# Substitutions in a minibinder against a bacterial TIGR03067 domain-containing protein

The target was a TIGR03067 domain-containing protein from Bacteria.

Target sequence: MRTPTALTLVLLLACSRGQQEQHAAVPKPPPVDAGPPPPSAFSTAGSDISWLVGTWERQSAPKDWLLFNAPKEVAVIAGAPPAMIARGEFVPTGRSISIFIPGQGGGTVERVLEATPDRSELREAGPPPVTYRRGAPP

Starting binder, the initial reference: MKKVEIPLESDDEPAILTIELSEIAKWIEEMEPENWPPYRVYDVELEDGNTLTIWLNKETGKVSVSLIGPNGEVGSVQIDEEDLQ

Structure prediction before any mutation:
Amino acid sequence: MRTPTALTLVLLLACSRGQQEQHAAVPKPPPVDAGPPPPSAFSTAGSDISWLVGTWERQSAPKDWLLFNAPKEVAVIAGAPPAMIARGEFVPTGRSISIFIPGQGGGTVERVLEATPDRSELREAGPPPVTYRRGAPP
Amino acid sequence: MKKVEIPLESDDEPAILTIELSEIAKWIEEMEPENWPPYRVYDVELEDGNTLTIWLNKETGKVSVSLIGPNGEVGSVQIDEEDLQ
Repeated sequence: MRTPTALTLVLLLACSRGQQEQHAAVPKPPPVDAGPPPPSAFSTAGSDISWLVGTWERQSAPKDWLLFNAPKEVAVIAGAPPAMIARGEFVPTGRSISIFIPGQGGGTVERVLEATPDRSELREAGPPPVTYRRGAPP
Repeated sequence: MKKVEIPLESDDEPAILTIELSEIAKWIEEMEPENWPPYRVYDVELEDGNTLTIWLNKETGKVSVSLIGPNGEVGSVQIDEEDLQ
């Protein structure tokens, strides 16, 4: 397995522009992911999640996308141009999907989505309610 | 020498992170990605604690290159996979 020793190669990025402020200070070590994982008994047990895997687009402003990856990973995509701004885990229970995203300040933010019976939409209760449908960022 | 420029959010003065396209191509070729279908995701940790995240959409050929800091995205740019070679 090739580890990404490219960390040293990226040093060229810090010096590549011959001007002004580089983000050269070492601000702090990357935080250890301290958010509690969802209990493993909830992750993929007894659920077929193939219908959920892939990208879902928020139908209202502000736009974001949820990308579900088997068996238990979810990412948030947002911004212009769209970027993967956060990653976490999900736990499906029937048509309810709990997602756990590390928040600002080190905690974990839980959101709960309910799939419609035909699985065409994921809905988060409001106010205001938020709806996601299948769709990819541009 | 082909390059991509990422404009960065700056409190005082504008800053630009410049990356050679050949470096991006090399990382995609040599690093083990995280698989997030339809995307492949490559994280390059920088000395300053930021992460350069490259994510390639295998269905469209779009490549996003984002600089991610402790408070979120600092800047990003999108290119086509074809631009890497």

None of these binders was made or assayed, and all structures and binding effects are computed predictions.

## 1. W36->Y

Binder W36, in strand 3, lay against target L67, N69, E73, V74, A75, M84 and R87. Our model estimated that W36->Y diminished binding. The candidate could not be placed reliably on the target and was set aside. Although tyrosine is also aromatic, its single ring probably covered too little of the broad patch spanned by tryptophan.

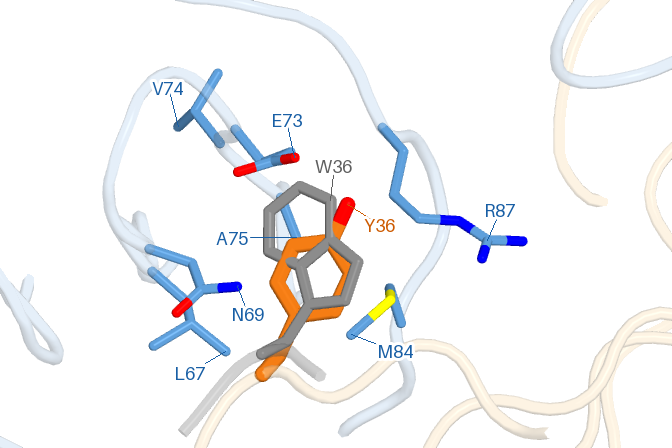
W36->Y among target L67, N69, E73, V74, A75, M84 and R87, with the old side chain gray, the new one orange and target residues blue. Throughout, dashed lines are the polar contacts of just the one model drawn; the text follows the consensus of the predictions, so the two can differ.

## 2. S76->M

Binder S76, in strand 7, only grazed target P81. Relative to the reference, S76->M was predicted to be neutral for binding. Methionine rested against target G79 and A83, with the binder in a different orientation. The added nonpolar surface may simply have exchanged one arrangement for a comparable one, and serine was retained.

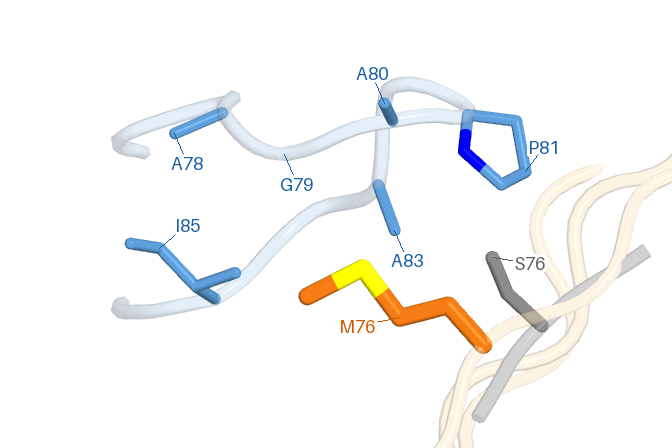
S76->M with target A78, G79, A80, P81, A83 and I85.

## 3. E13->Y

We evaluated E13->Y at a binder loop position that had no persistent contact with the target. This candidate was predicted to bind about as strongly as the reference. The pose shifted, but tyrosine found no steady partner either, which probably explained why trading a charge for a ring mattered little. The reference was unchanged.

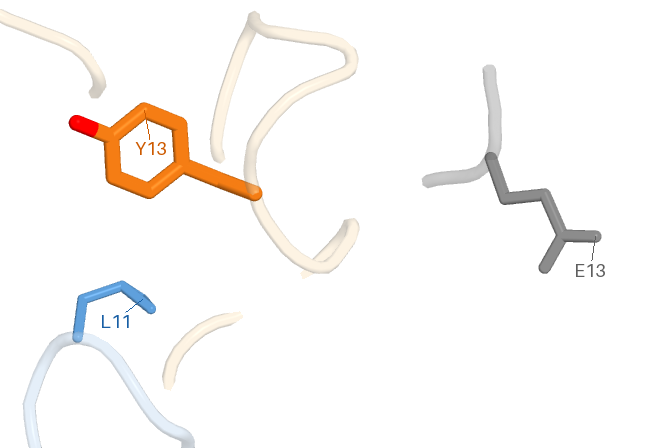
E13->Y and target L11, with the old binder superposed on the new pose.

## 4. P38->R

P38, in a binder loop, made marginal contact with target T55. P38->R was expected to leave binding essentially as it was. The binder sat differently, with arginine against target A136. A long, charged side chain apparently offered no net advantage over rigid proline, and it was not adopted.

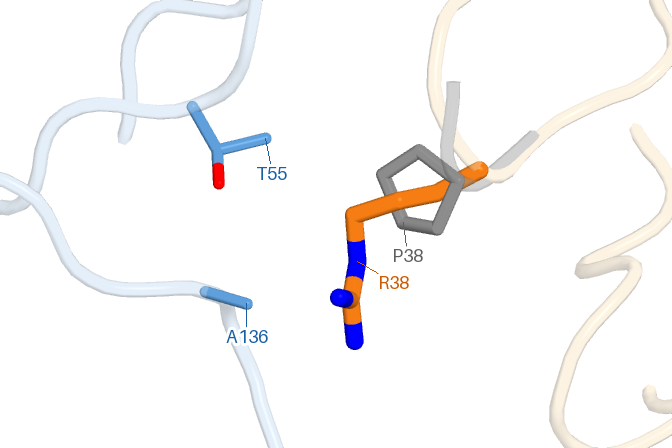
P38->R with target T55 and A136.

## 5. S64->N

Binder S64, in strand 6, just reached target P82. After S64->N, the binder was predicted to bind more tightly, and it became the reference.

Asparagine formed a hydrogen bond to the backbone of target P82, plausibly because its amide reaches farther than a serine hydroxyl. As the pose adjusted, binder E73 met target A83 and binder Q78 hydrogen-bonded to the backbone of target P138, while binder W36 lost contact with target M84. The benefit may therefore have been spread over several contacts.

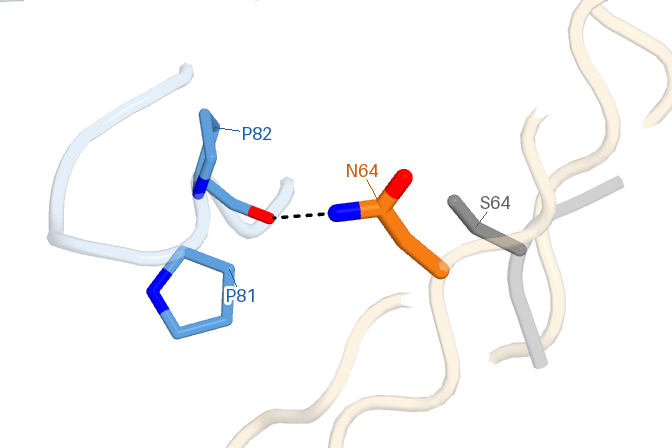
S64->N with target P81 and P82.

## 6. Q78->V

Binder Q78, in strand 7, held the newly formed hydrogen bond to the backbone of target P138. Our model estimated that Q78->V reduced binding, so glutamine stayed. In the shifted pose, valine made no lasting target contact. Its short side chain has no polar group, making the lost hydrogen bond a likely cause.

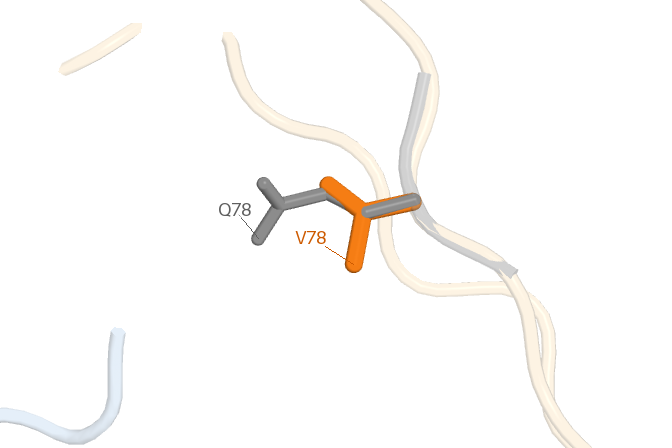
Q78->V, with the old binder superposed on the new pose.

## 7. N35->Y

Binder N35, in strand 3, made a backbone hydrogen bond to target N69. N35->Y was predicted to be beneficial relative to the reference and was carried forward with S64->N.

The hydrogen bond, which required no particular side chain, persisted. With a shift in pose, binder W55 gained contact with target P137, binder S66 met target A83, and binder S76 hydrogen-bonded to the backbone of target P82. Binder E73 parted from target A83. Tyrosine gained no contact of its own, so it may have acted indirectly, by changing how the binder was seated.

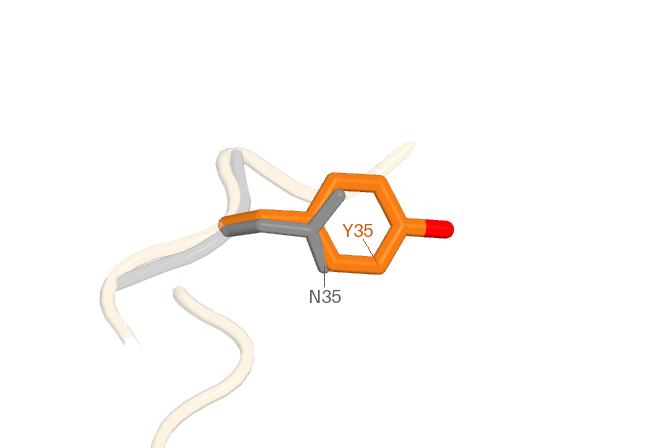
Close-up of N35->Y in the binder.

## 8. W36->E

We evaluated W36->E in strand 3, where the reference tryptophan covered target L67, N69, E73, V74 and A75. This candidate was predicted to bind far more weakly and was discarded. No dependable bound arrangement emerged. Glutamate removed the large ring system and may also have repelled target E73. Together with the tyrosine result, this suggested a need for a broad, largely nonpolar side chain.

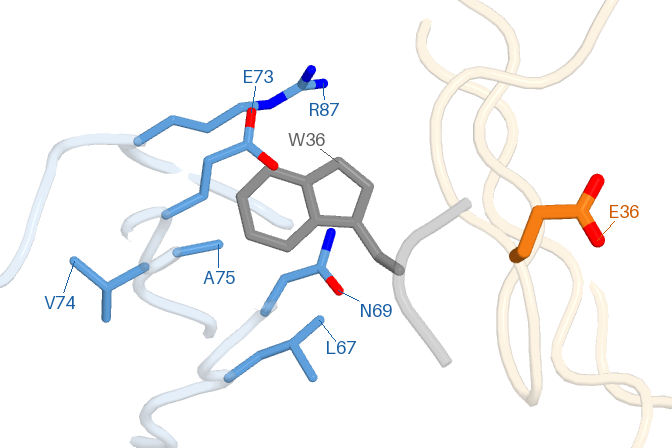
W36->E overlaid on the earlier design's pose, with target L67, N69, E73, V74, A75 and R87.

## 9. S66->W

Binder S66, in strand 6, sat against target A83. S66->W was expected to weaken binding and was not kept.

Tryptophan touched target A83, M84 and I85, and the shifted pose brought binder V41 onto target M84 and binder Q78 onto target P81. The hydrogen bond from binder S76 moved from the backbone of target P82 to that of P81. These added contacts did not explain the decline, although the bulky ring may have forced a less favorable fit.

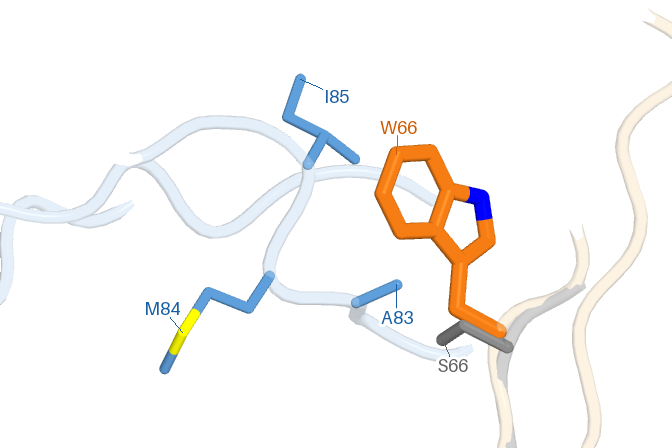
S66->W with target A83, M84 and I85, the old binder superposed on the new pose.

## 10. D43->E

Binder D43, in strand 4, formed a salt bridge with target R87. After D43->E, the binder was predicted to bind much more loosely, and aspartate was retained.

Glutamate preserved the salt bridge, but the pose moved. Binder W55 lost target P137, and binder S76 lost its hydrogen bond to the backbone of target P82. Accommodating one extra methylene group in the ion pair may have pulled the rest of the interface out of alignment.

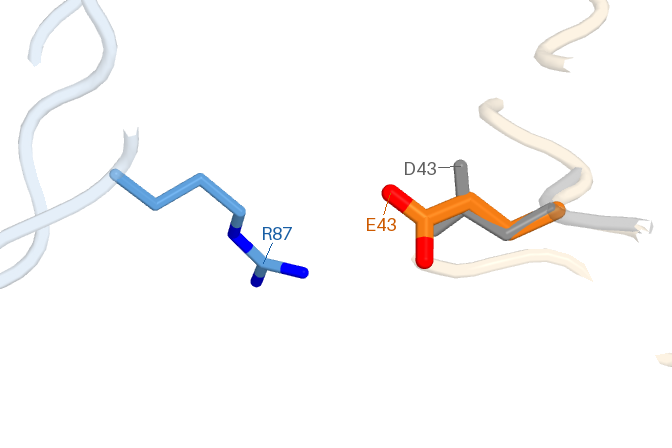
D43->E and target R87, with the old binder superposed on the new pose.

## 11. V44->P

Binder V44, in strand 4, had no stable contact with the target. Our model estimated that V44->P greatly diminished binding. The candidate had no well-defined position on the target and was dropped. Proline lacks the backbone NH used in strand pairing, so it probably distorted the strand that presented binder D43 to target R87.

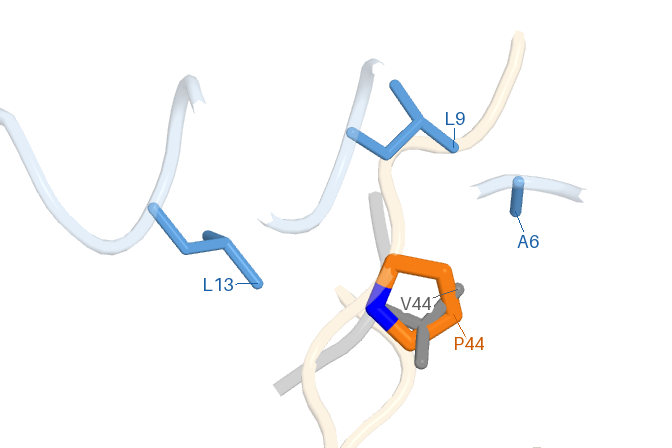
V44->P overlaid on the earlier design's pose, with target A6, L9 and L13.

## 12. T53->E

Binder T53, in strand 5, lightly brushed target R87. T53->E was predicted to be strongly detrimental relative to the reference, which was retained. The model gave no trustworthy complex, leaving the cause uncertain. Although an acid near arginine might seem attractive, glutamate could have crowded or repelled binder D43, which already paired with target R87. It also suits a β-strand less well than threonine does.

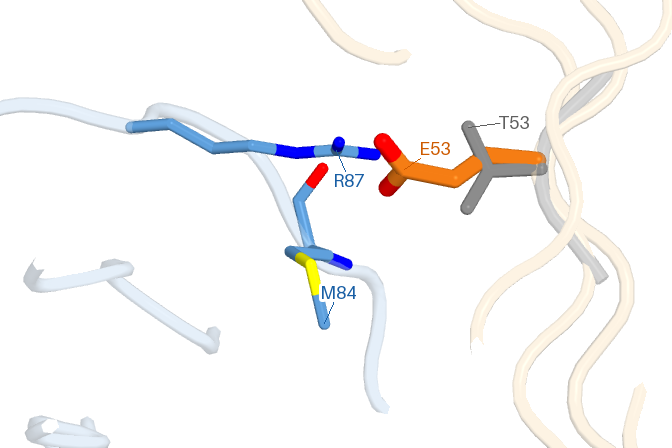
T53->E overlaid on the earlier design's pose, with target M84 and R87.

## 13. E47->L

We evaluated E47->L at a binder loop position with no steady target partner in the reference. This candidate was predicted to bind more weakly and was not pursued.

Leucine only skimmed target L9 and V26. In the shifted pose, binder W36 and V41 gained contact with target M84, but binder W55, S66 and S76 lost their respective interactions with target P137, A83 and P82. Those losses probably outweighed the new nonpolar contacts.

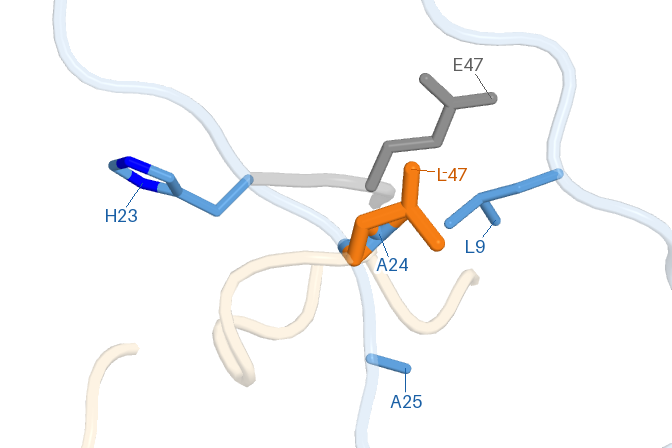
E47->L with target L9, H23, A24 and A25, the old binder superposed on the new pose.

## 14. P7->A

Binder P7, in strand 1, made no sustained contact with the target. P7->A was expected to improve binding, and it joined N35->Y/S64->N in the reference.

Alanine did not engage the target either, but the pose shifted. Binder S66 gained a hydrogen bond to the backbone of target M84, binder V74 settled against target I85, and binder S76 switched its hydrogen bond from the backbone of target P82 to that of P81. Removing a strand proline may have made the sheet more regular and improved its fit from a distance.

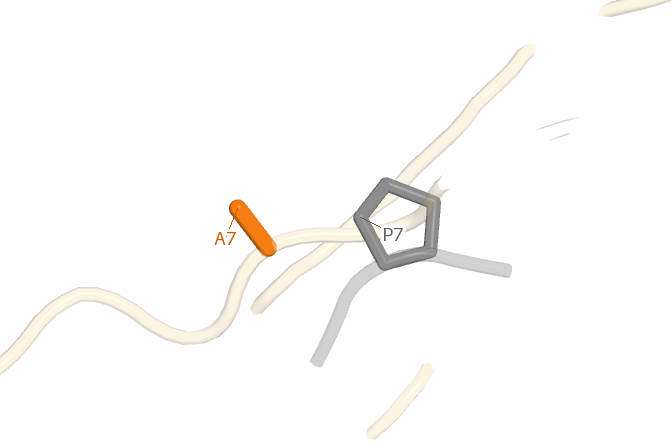
Close-up of P7->A in the binder.

## 15. D43->N

In the updated reference, binder D43 in strand 4 still formed its salt bridge with target R87. After D43->N, predicted binding was far looser, and the candidate was rejected.

Neutral asparagine scarcely reached target R87. Hydrogen bonds from binder T53 to target R87 and from binder S66 to the backbone of target M84 also disappeared. Binder E34 no longer lay close to the like-charged target E73, but any relief was evidently insufficient. Taken with D43->E, this suggested that the position needed both the charge and the short reach of aspartate.

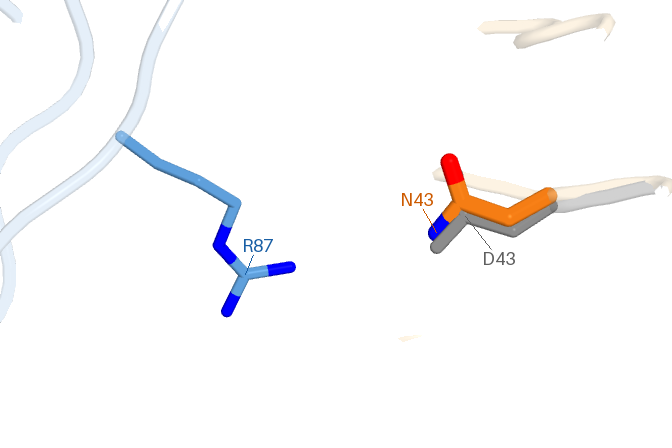
D43->N and target R87, with the old binder superposed on the new pose.

## 16. E45->Q

Binder E45, in strand 4, lacked a consistent target contact. Our model estimated that E45->Q did not appreciably change binding, and the reference stood. The pose shifted, and glutamine made only glancing contact with target V10. Unlike the charge on nearby binder D43, this one appeared dispensable.

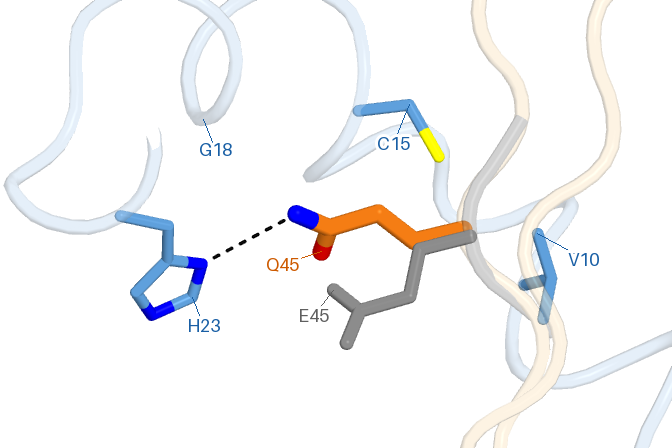
E45->Q with target V10, C15, G18 and H23, the old binder superposed on the new pose.

## 17. E23->D

Binder E23, in helix 1, had no lasting interaction with the target. Relative to the reference, E23->D was predicted to be neutral and was not carried forward. Despite a shift in pose, aspartate also found no steady partner. Shortening a side chain outside the interface while keeping its charge presumably altered little.

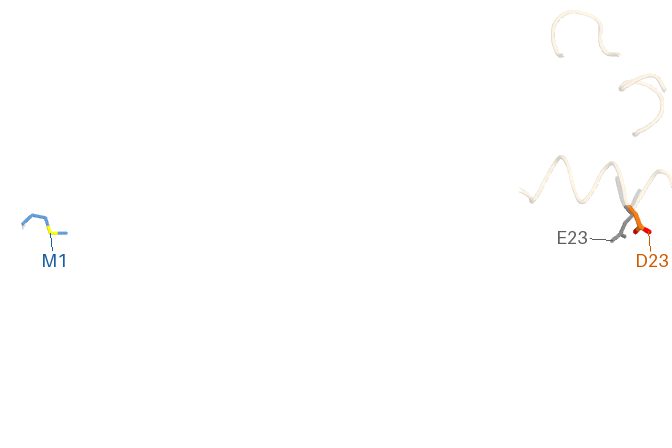
E23->D with target M1.

## Final design and features favored by the predictions

The best design carried P7->A/N35->Y/S64->N. It was predicted to bind far better than the starting binder, and its interface was modelled with confidence.

Final sequence: MKKVEIALESDDEPAILTIELSEIAKWIEEMEPEYWPPYRVYDVELEDGNTLTIWLNKETGKVNVSLIGPNGEVGSVQIDEEDLQ

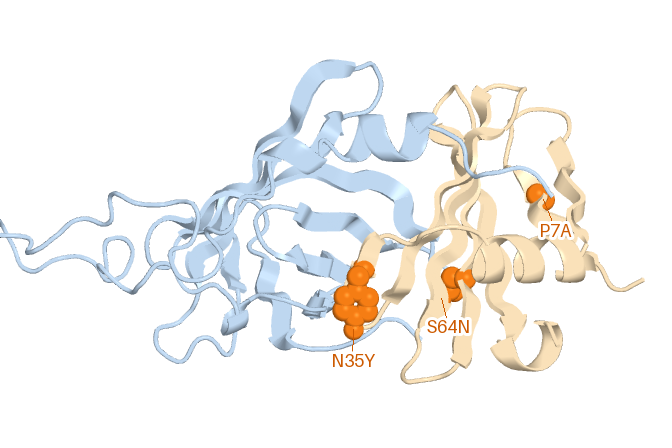
The final complex, with the target pale blue, the binder pale orange and side chains that differ from the start shown as orange spheres.

The predictions favored two anchors on the binder: a tryptophan at position 36, covering target L67, N69, E73, V74, A75 and R87, and an aspartate at position 43, paired with target R87. Binder T53 added a hydrogen bond to the same arginine. Further packing came from binder Y39 on target L67, binder V74 on target I85, and binder W55 on target I77, P82, A83, M84 and P137, although these binder positions were never varied.

Polar side chains suited the target's accessible backbone, with binder S66, S76 and Q78 bonding to target M84, P81 and P138, respectively. Methionine was nevertheless tolerated at position 76 of the starting binder. The model also preferred binder A7 and Y35, apparently for indirect reasons, and N64, although its hydrogen bond was not among the final contacts.

The predictions argued against shrinking or charging binder W36, lengthening or neutralizing D43, and introducing proline at 44, glutamate at 53 or tryptophan at 66. Nonpolar replacements of binder E47 and Q78, by leucine and valine respectively, were also disfavored.